# Minibinder variants against an HTH marR-type domain-containing protein

Target sequence: MTSERERFAVMHQFGRTYRAFLAAFEAYVGQPMPRWRILLALHDHEGGGLAQKQLAERLQMDPGALTRQLKVLEQLGWIARATDVRDNRLTNVSLSDAGLAVVLECMPRRVAFLNATLDGLPDELVHALSEALAAIETGLADAPAQLGTPIAEQAETR

Starting binder: MSKKERDERKKAIKERFKEFKKISKELVSDFDKSGSNKNMEEVVHLIDQLDSEFDEVEDMILFGFDDEEWLEEIEELLDHIEAKLKILKEQ

Structure prediction before any mutation:
């Protein structure tokens, strides 16, 4: 049975690997991951635009962080923001023609980057990693049964 | 390293983290309120990097290990955060 130290070391390594992945993604795909996630979500959305609140929820992104990223994208001319015609409390975000061009330019780079990242791994190792990650996700979803009420829901913050 | 030295080092780490987090929140709030477009892309990128680094330090503190390599890594991350906060403050 793996020790507590080994278990925490694995989770720390996971975080470091993910951060290295993000840095390499930016270098070889050409967009920081937060910006890319926004552009891709807008590209994949069918319809006029996404409400900014819906976009934050969909991406599980801090609303302040999203607002800052959207200001950058608007300054670059890659998105447009407009007040919703049905509800003036909502801001709709849509991809501009220039933003679409960026997405289409970066898509093949993303595919090549992912392939290069994984090509060095034997298939069985990739499958084992996928299975381990899925099991961890399932365990986190079951956490209330083992851990009880999350600390944040106990009405006190620290 | 003695237990006393380890405990003092861990305390200093937690105090640095708390102080830097407070400074970061103030600087980010000031930036959000300013409406400034000056160096916006660079500033937003810096804020994003800081958020990621704060999360990493917080996780390492919560894991609670205190061997030399673990504490050195935390301290190095805090040094990087401090440098970025100085840059952000100059914006």
């Amino acid at each position: 049975m793996t020790s507590e130290r080994e278990r925490f070391a694995v989770m720390h390594q996971f975080g470091r690997t993910y951060r290295a992945f993000l840095a390499a993604f930016e270098a070889y795909v050409g967009q920081p991951m937060p910006r890319w996630r926004i552009l891709l979500a807008l590209h994949d959305h069918e319809g006029g635009g996404l409400a900014q609140k819906q976009l934050a929820e969909r991406l599980q992104m801090d609303p302040g962080a999203l607002t800052r990223q959207l200001k950058v994208l608007e300054q670059l001319g890659w998105i447009a923001r407009a007040t919703d015609v049905r509800d003036n409390r909502l801001t709709n975000v849509s991809l501009s023609d220039a933003g679409l061009a960026v997405v289409l330019e970066c898509m093949p780079r993303r595919v090549a980057f992912l392939n290069a990242t994984l090509d060095g791994l034997p298939d069985e190792l990739v499958h084992a990693l996928s299975e381990a990650l899925a099991a961890i996700e399932t365990g986190l979803a079951d956490a209330p049964a083992q851990l009880g009420t999350p600390i944040a829901e106990q009405a006190e913050t620290r | 390293m003695s237990k006393k030295e380890r405990d003092e080092r861990k305390k200093a780490i937690k105090e640095r983290f708390k102080e830097f987090k407070k400074i970061s929140k103030e600087l980010v709030s000031d930036f959000d309120k300013s409406g400034s477009n000056k160096n916006m892309e660079e500033v937003v990128h810096l804020i994003d990097q800081l958020d990621s680094e704060f999360d990493e330090v917080e996780d390492m503190i919560l894991f609670g290990f205190d061997d030399e390599e673990w504490l050195e890594e935390i301290e190095e991350l805090l040094d990087h955060i401090e440098a970025k906060l100085k840059i952000l403050k100059e914006q």

All structures and outcomes here are computed rather than measured, with each effect resting on how a prediction rates the interface.

## N39L and F63L

The first variant pairs N39L with F63L, and predicted binding worsens. In the starting design, binder Asn39 has no lasting contact with the target, while Phe63 rests against the target's Phe8. The variant cannot be placed reliably on the target, so its new contacts are unknown, and this comparison cannot separate the two swaps.

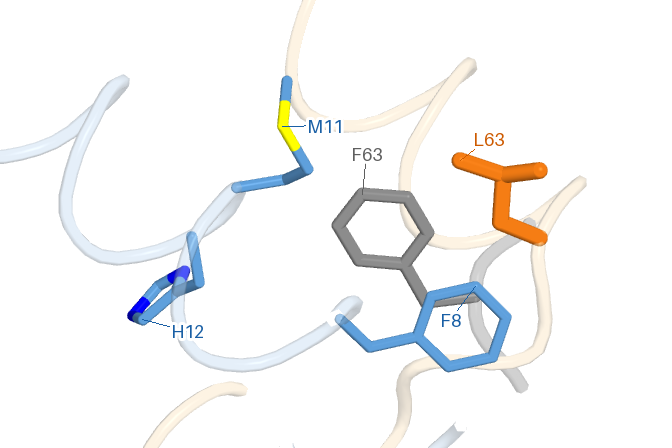
The F63L swap near target Phe8, Met11 and His12, with the old side chain in gray, the new one in orange and target residues in blue. Only one of the repeated predictions is pictured each time, with dashes for its possible hydrogen bonds; only those that persist from model to model count as bonds in the text.

## E56F

The likely effect of E56F is that binding gets weaker. Binder Glu56, on the second helix, lies against the target's Arg19 and forms a salt bridge with it. Phenylalanine cannot pair with that charge, and no dependable binding arrangement emerges. The starting design may have too little support elsewhere to spare the bridge.

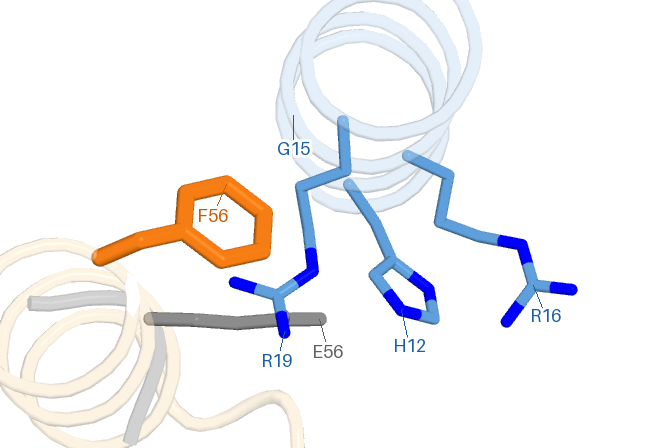
E56F with target His12, Gly15, Arg16 and Arg19.

## F63L

F63L alone is likely a setback. Leucine keeps the position hydrophobic but removes the ring that meets target Phe8, and the binder's placement becomes uncertain. At this stage, then, the swap lowers predicted binding without N39L, perhaps because the starting interface is sensitive to small packing changes.

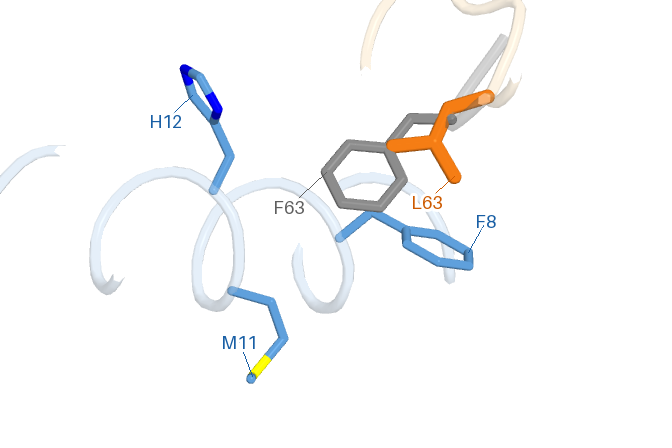
F63L with target Phe8, Met11 and His12.

## D32E and F63Y

The interface after D32E and F63Y is plausibly less stable. Binder Asp32, on the first helix, forms a salt bridge with target Arg68, and glutamate extends that charge by one carbon. Tyrosine adds a hydroxyl to the ring facing target Phe8. Both swaps are conservative, yet the modelled complex is unreliable, and either could be responsible.

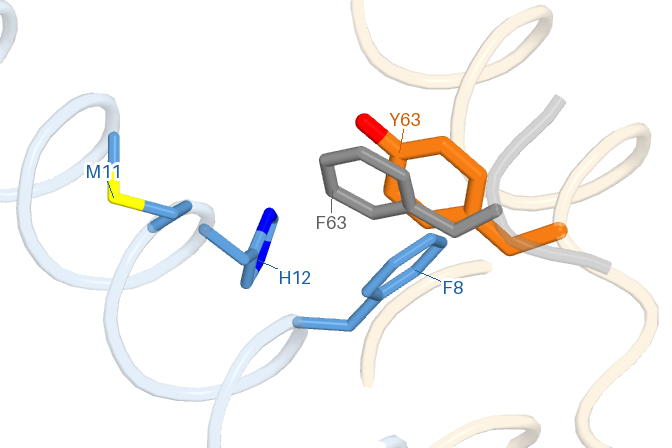
F63Y with target Phe8, Met11 and His12.

## E41S

Predicted binding strength for the E41S variant seems lower than for the current lead, still the starting design. Binder Glu41 pairs with the target's Arg35 and also lies against its Val72. Serine is uncharged and probably too short for either role, which may explain why no convincing complex is found.

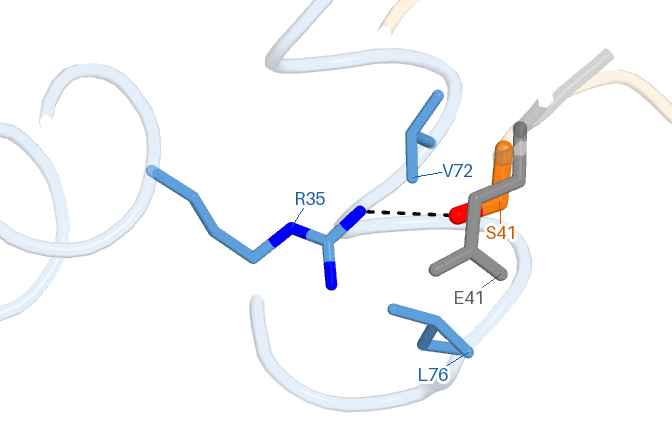
E41S with target Arg35, Val72 and Leu76.

## M40P

With M40P, predicted binding worsens. Binder Met40 sits early in the second helix, against target Lys71 and Val72. Proline removes the long hydrophobic side chain and can distort a helix. Either effect could matter, but the resulting model is too uncertain to distinguish them.

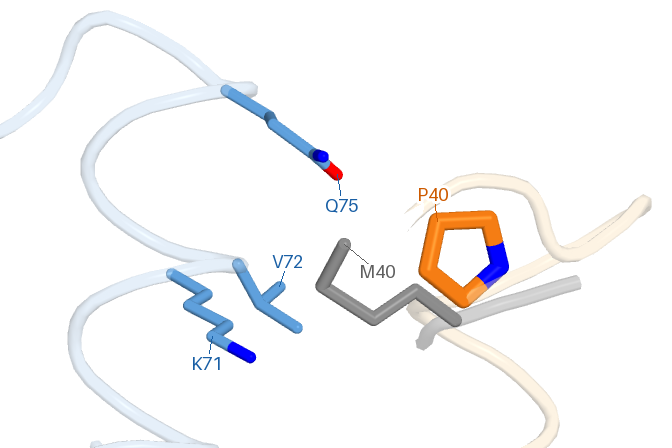
M40P with target Lys71, Val72 and Gln75.

## N37T and D59Y

The likely effect of N37T with D59Y is that binding gets much stronger. Binder residue 37 only grazes target Gln75, whether it is asparagine or threonine. Asp59 makes no persistent contact, whereas Tyr59 settles against target His12. Elsewhere, binder Glu73 gains a salt bridge with target Arg16.

The added ring is an attractive explanation, since it offers broad contact where there was none, but neither swap is tested alone. Both are carried forward in the new lead.

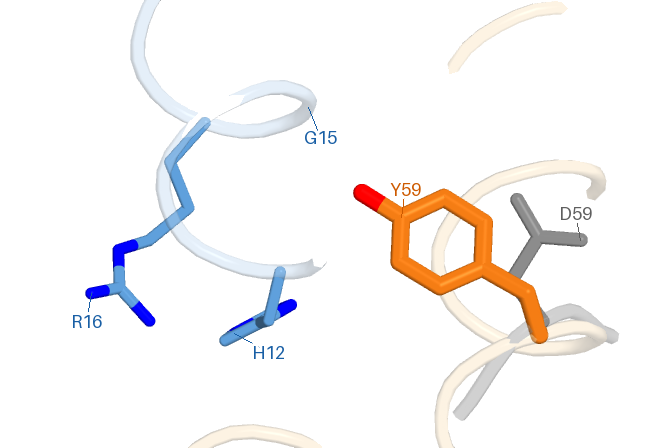
D59Y with target His12, Gly15 and Arg16.

## E56R and D67Q

E56R with D67Q is likely a major setback. Binder Glu56 pairs with target Arg19, and Asp67, in a binder loop, pairs with target Arg5. The first swap reverses a charge beside an arginine and the second neutralizes one. Losing both bridges, with possible repulsion added, could explain why the binder has no reliable placement, though each swap's share is unknown.

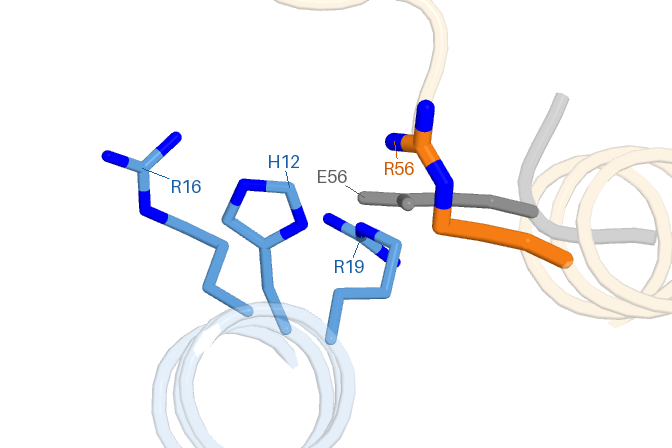
E56R with target His12, Arg16 and Arg19.

## F65L

The interface after F65L is plausibly as stable as before. This binder loop position touches target Phe8 as either phenylalanine or leucine, suggesting that a smaller hydrophobic side chain is enough. The lead keeps Phe65.

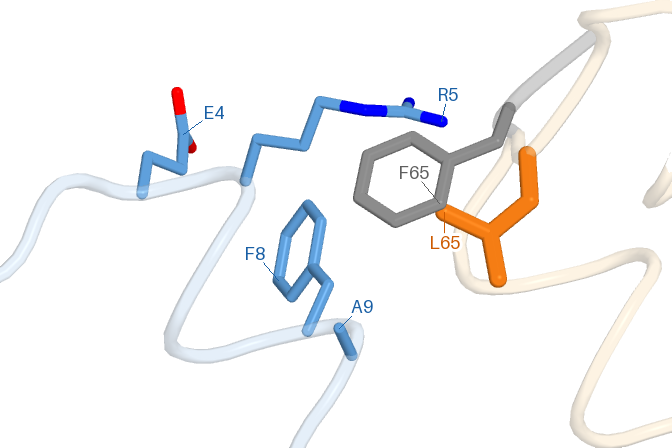
F65L with target Glu4, Arg5, Phe8 and Ala9.

## H45D

Binding for the H45D variant is predicted to be stronger than for the current lead. Binder His45, on the second helix, hydrogen bonds to target Glu26 and lies against Pro32. Aspartate trades these contacts for a salt bridge with target Arg35 and a hydrogen bond to Gln69. The new partners apparently outweigh both the lost contacts and the like charge of nearby Glu26. H45D joins the lead.

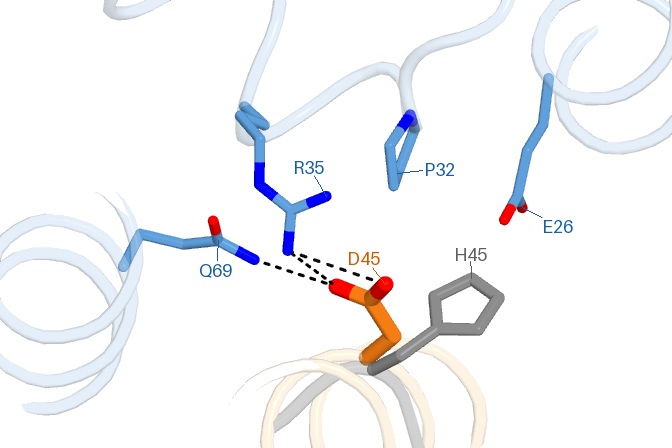
H45D with target Glu26, Pro32, Arg35 and Gln69.

## D48Y

For D48Y, the prediction is that binding worsens. Binder Asp48 touches target Pro34 and hydrogen bonds to Gln69. Tyrosine keeps the proline contact but loses the hydrogen bond, and binder Asp45 loses its own bond to Gln69 too. In this lead, the ring seems to disrupt a small polar network without compensating for it.

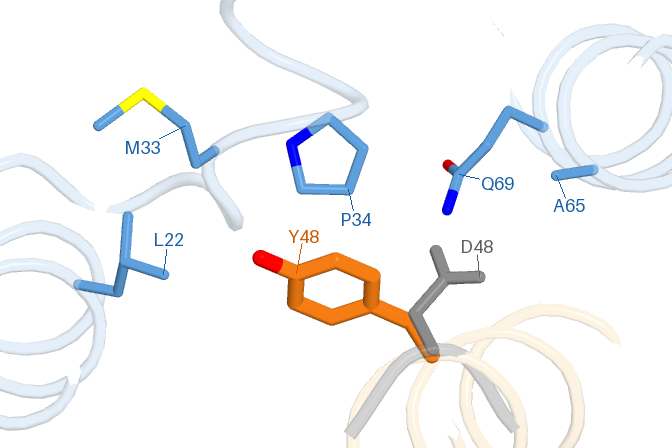
D48Y with target Leu22, Met33, Pro34, Ala65 and Gln69.

## L77F

The likely effect of L77F is that binding gets much weaker. Binder Leu77, on the third helix, only brushes target Arg19, and Phe77 has no consistent target contact.

Distant contacts shift as well. Binder Phe31 and Asp32 leave target Arg68, and Met40 leaves target Val72. Binder Asp32 pairs with target Lys71 instead, Thr37 meets target Gln75, and Lys25 approaches the like charge of Arg68. The bulkier ring might disturb the binder's own helix packing, but the contacts do not establish why the loss is so large.

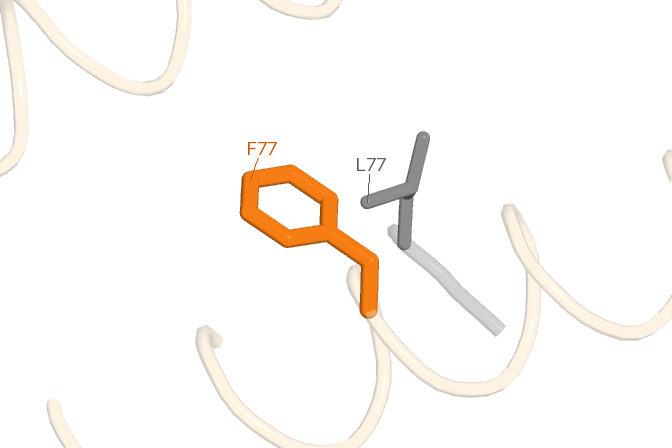
L77F, with the old binder laid onto the new pose and no target residue close enough to be drawn.

## V28D and I47E

V28D with I47E is likely a severe setback. Binder Ile47 lies against target Arg68, which Val28 just reaches. Acids might look suitable beside an arginine, but no trustworthy complex results. These hydrophobic residues may support the arginine's aliphatic stem or hold the binder's helices together, roles that charged groups fill poorly. Neither swap can be singled out.

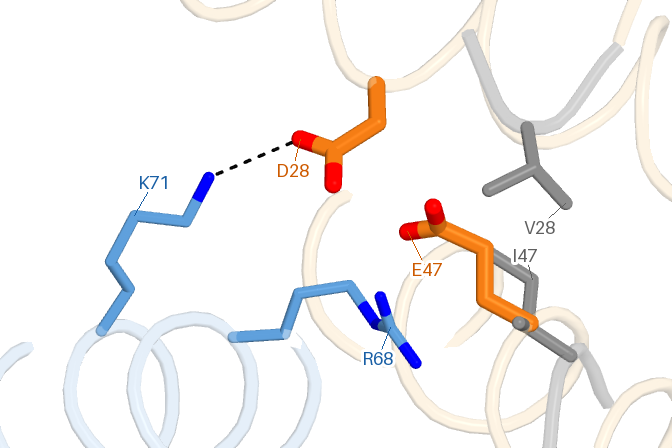
I47E and V28D with target Arg68 and Lys71.

## E56F

The interface after E56F, now made in a lead carrying Thr37, Asp45 and Tyr59, is plausibly more stable. The salt bridge from binder residue 56 to target Arg19 disappears, but the ring spreads across target Gly15, Arg16 and Arg19. Glycine leaves room for a ring, and arginine offers a broad surface to lie against.

The distant contacts around target Arg68, Lys71, Val72 and Gln75 shift just as with L77F, so that shift alone explains neither outcome. Since E56F lowers predicted binding in the starting design, its benefit probably depends on support from the intervening swaps. It is carried forward.

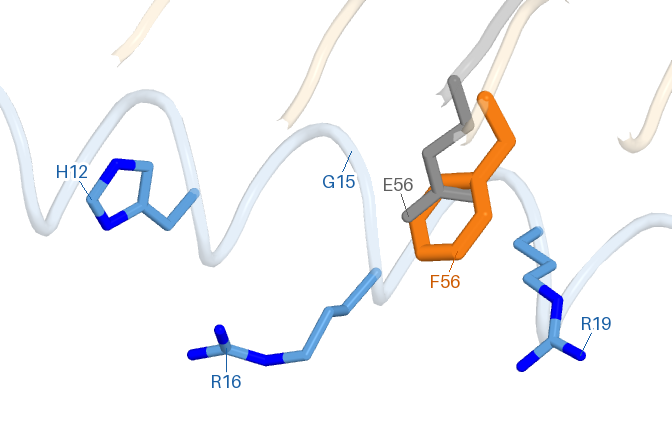
E56F with target His12, Gly15, Arg16 and Arg19.

## D51E and L77I

Predicted binding strength for the variant with D51E and L77I seems level with the current lead. Binder residue 51 has no steady partner as either acid, while Ile77 meets target Arg19 more fully than leucine does. The distant shift reverses, returning binder Phe31 and Asp32 to target Arg68, and Met40 to target Val72. With no net gain, neither swap is kept.

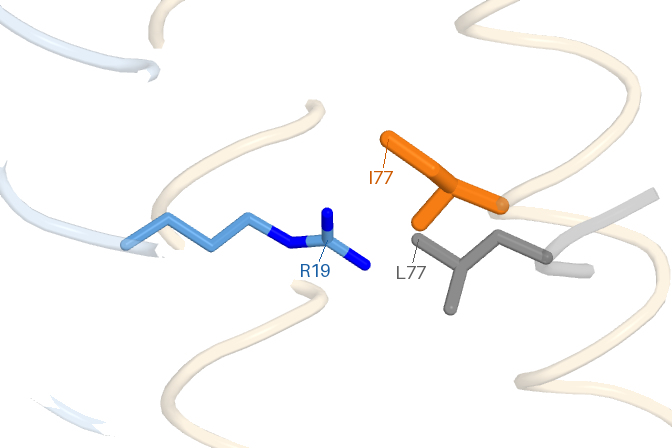
L77I with target Arg19, shown with the old binder laid onto the new pose.

## F63L

When F63L is made in the current lead, predicted binding holds. Binder Phe63 here touches target Phe8 and Met11 and has a backbone-mediated hydrogen bond with His12. Leucine preserves these contacts and also packs against His12. Unlike the starting design, this lead tolerates the smaller residue, perhaps because Phe56 and Tyr59 now secure the same target helix. Phe63 stays.

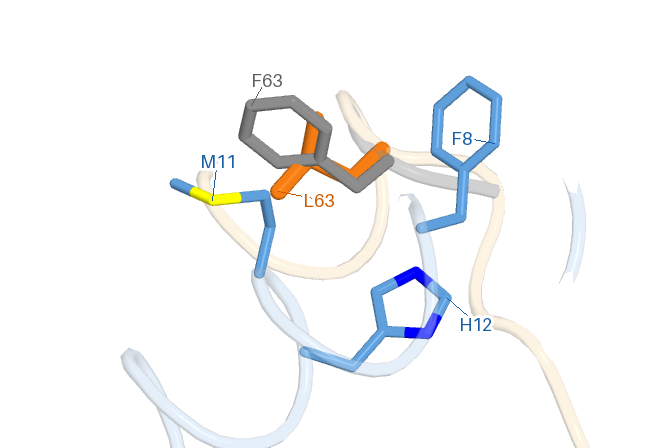
F63L with target Phe8, Met11 and His12.

## D48Y

The likely effect of D48Y in the lead containing Phe56 is that binding gets neither stronger nor weaker. Binder Tyr48 again gives up the hydrogen bond to target Gln69, but now touches both Pro32 and Pro34, while binder Asp45 keeps its bond to Gln69. These differences may explain why the swap is tolerated this time. The distant contacts also revert, as they do with D51E and L77I. The lead retains Asp48.

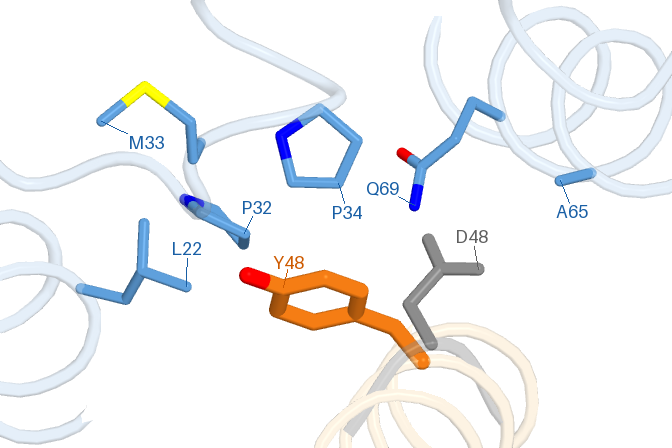
D48Y with target Leu22, Pro32, Met33, Pro34, Ala65 and Gln69.

## The final design and what the target favors

The best design overall carries N37T, H45D, E56F and D59Y. It is predicted to bind far better than the starting design, with a confidently modelled interface.

Final binder: MSKKERDERKKAIKERFKEFKKISKELVSDFDKSGSTKNMEEVVDLIDQLDSEFDFVEYMILFGFDDEEWLEEIEELLDHIEAKLKILKEQ

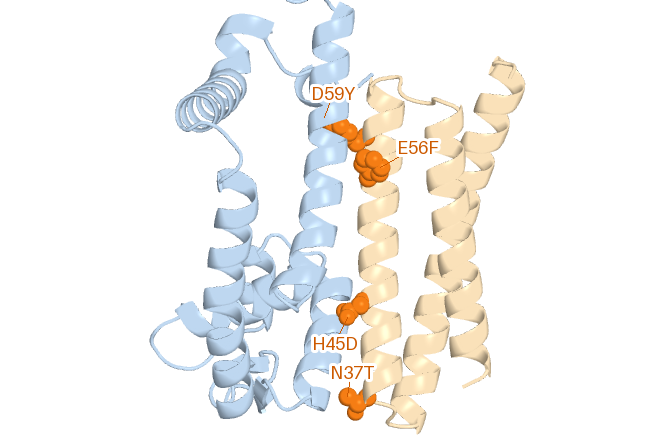
The final complex, with the target in pale blue, the binder in pale orange and side chains that differ from the start as orange spheres.

The predictions favor broad hydrophobic coverage of the target helix running from Phe8 to Arg19. Binder Phe56 and Tyr59 place rings over target Gly15, with Tyr59 also hydrogen bonding to the backbone of target Met11. Binder Met60, Phe63 and Phe65 extend the coverage across target Phe8, His12 and Arg16. Leucine can serve at 65, and at 63 in the final design. Binder Glu53 and Glu73 supply salt bridges to target Arg19, which may make an acid at 56 dispensable.

At the other patch, the predictions favor acids at binder positions 41 and 45 to pair with target Arg35, with Asp45 and Asp48 hydrogen bonding to target Gln69. Hydrophobic binder residues Val44 and Ile47 lie against target Arg68. Binder Asp32 pairs with either target Arg68 or Lys71, with no clear preference.

The predictions argue against serine at binder position 41, proline at 40 and phenylalanine at 77. They also disfavor acids at 28 and 47 together, and arginine at 56 combined with loss of the acid at 67. Tyrosine at 48 offers no predicted gain. Because E56F, F63L and D48Y each fare differently in different leads, a swap that is unfavorable early is worth reconsidering once the surrounding interface has changed.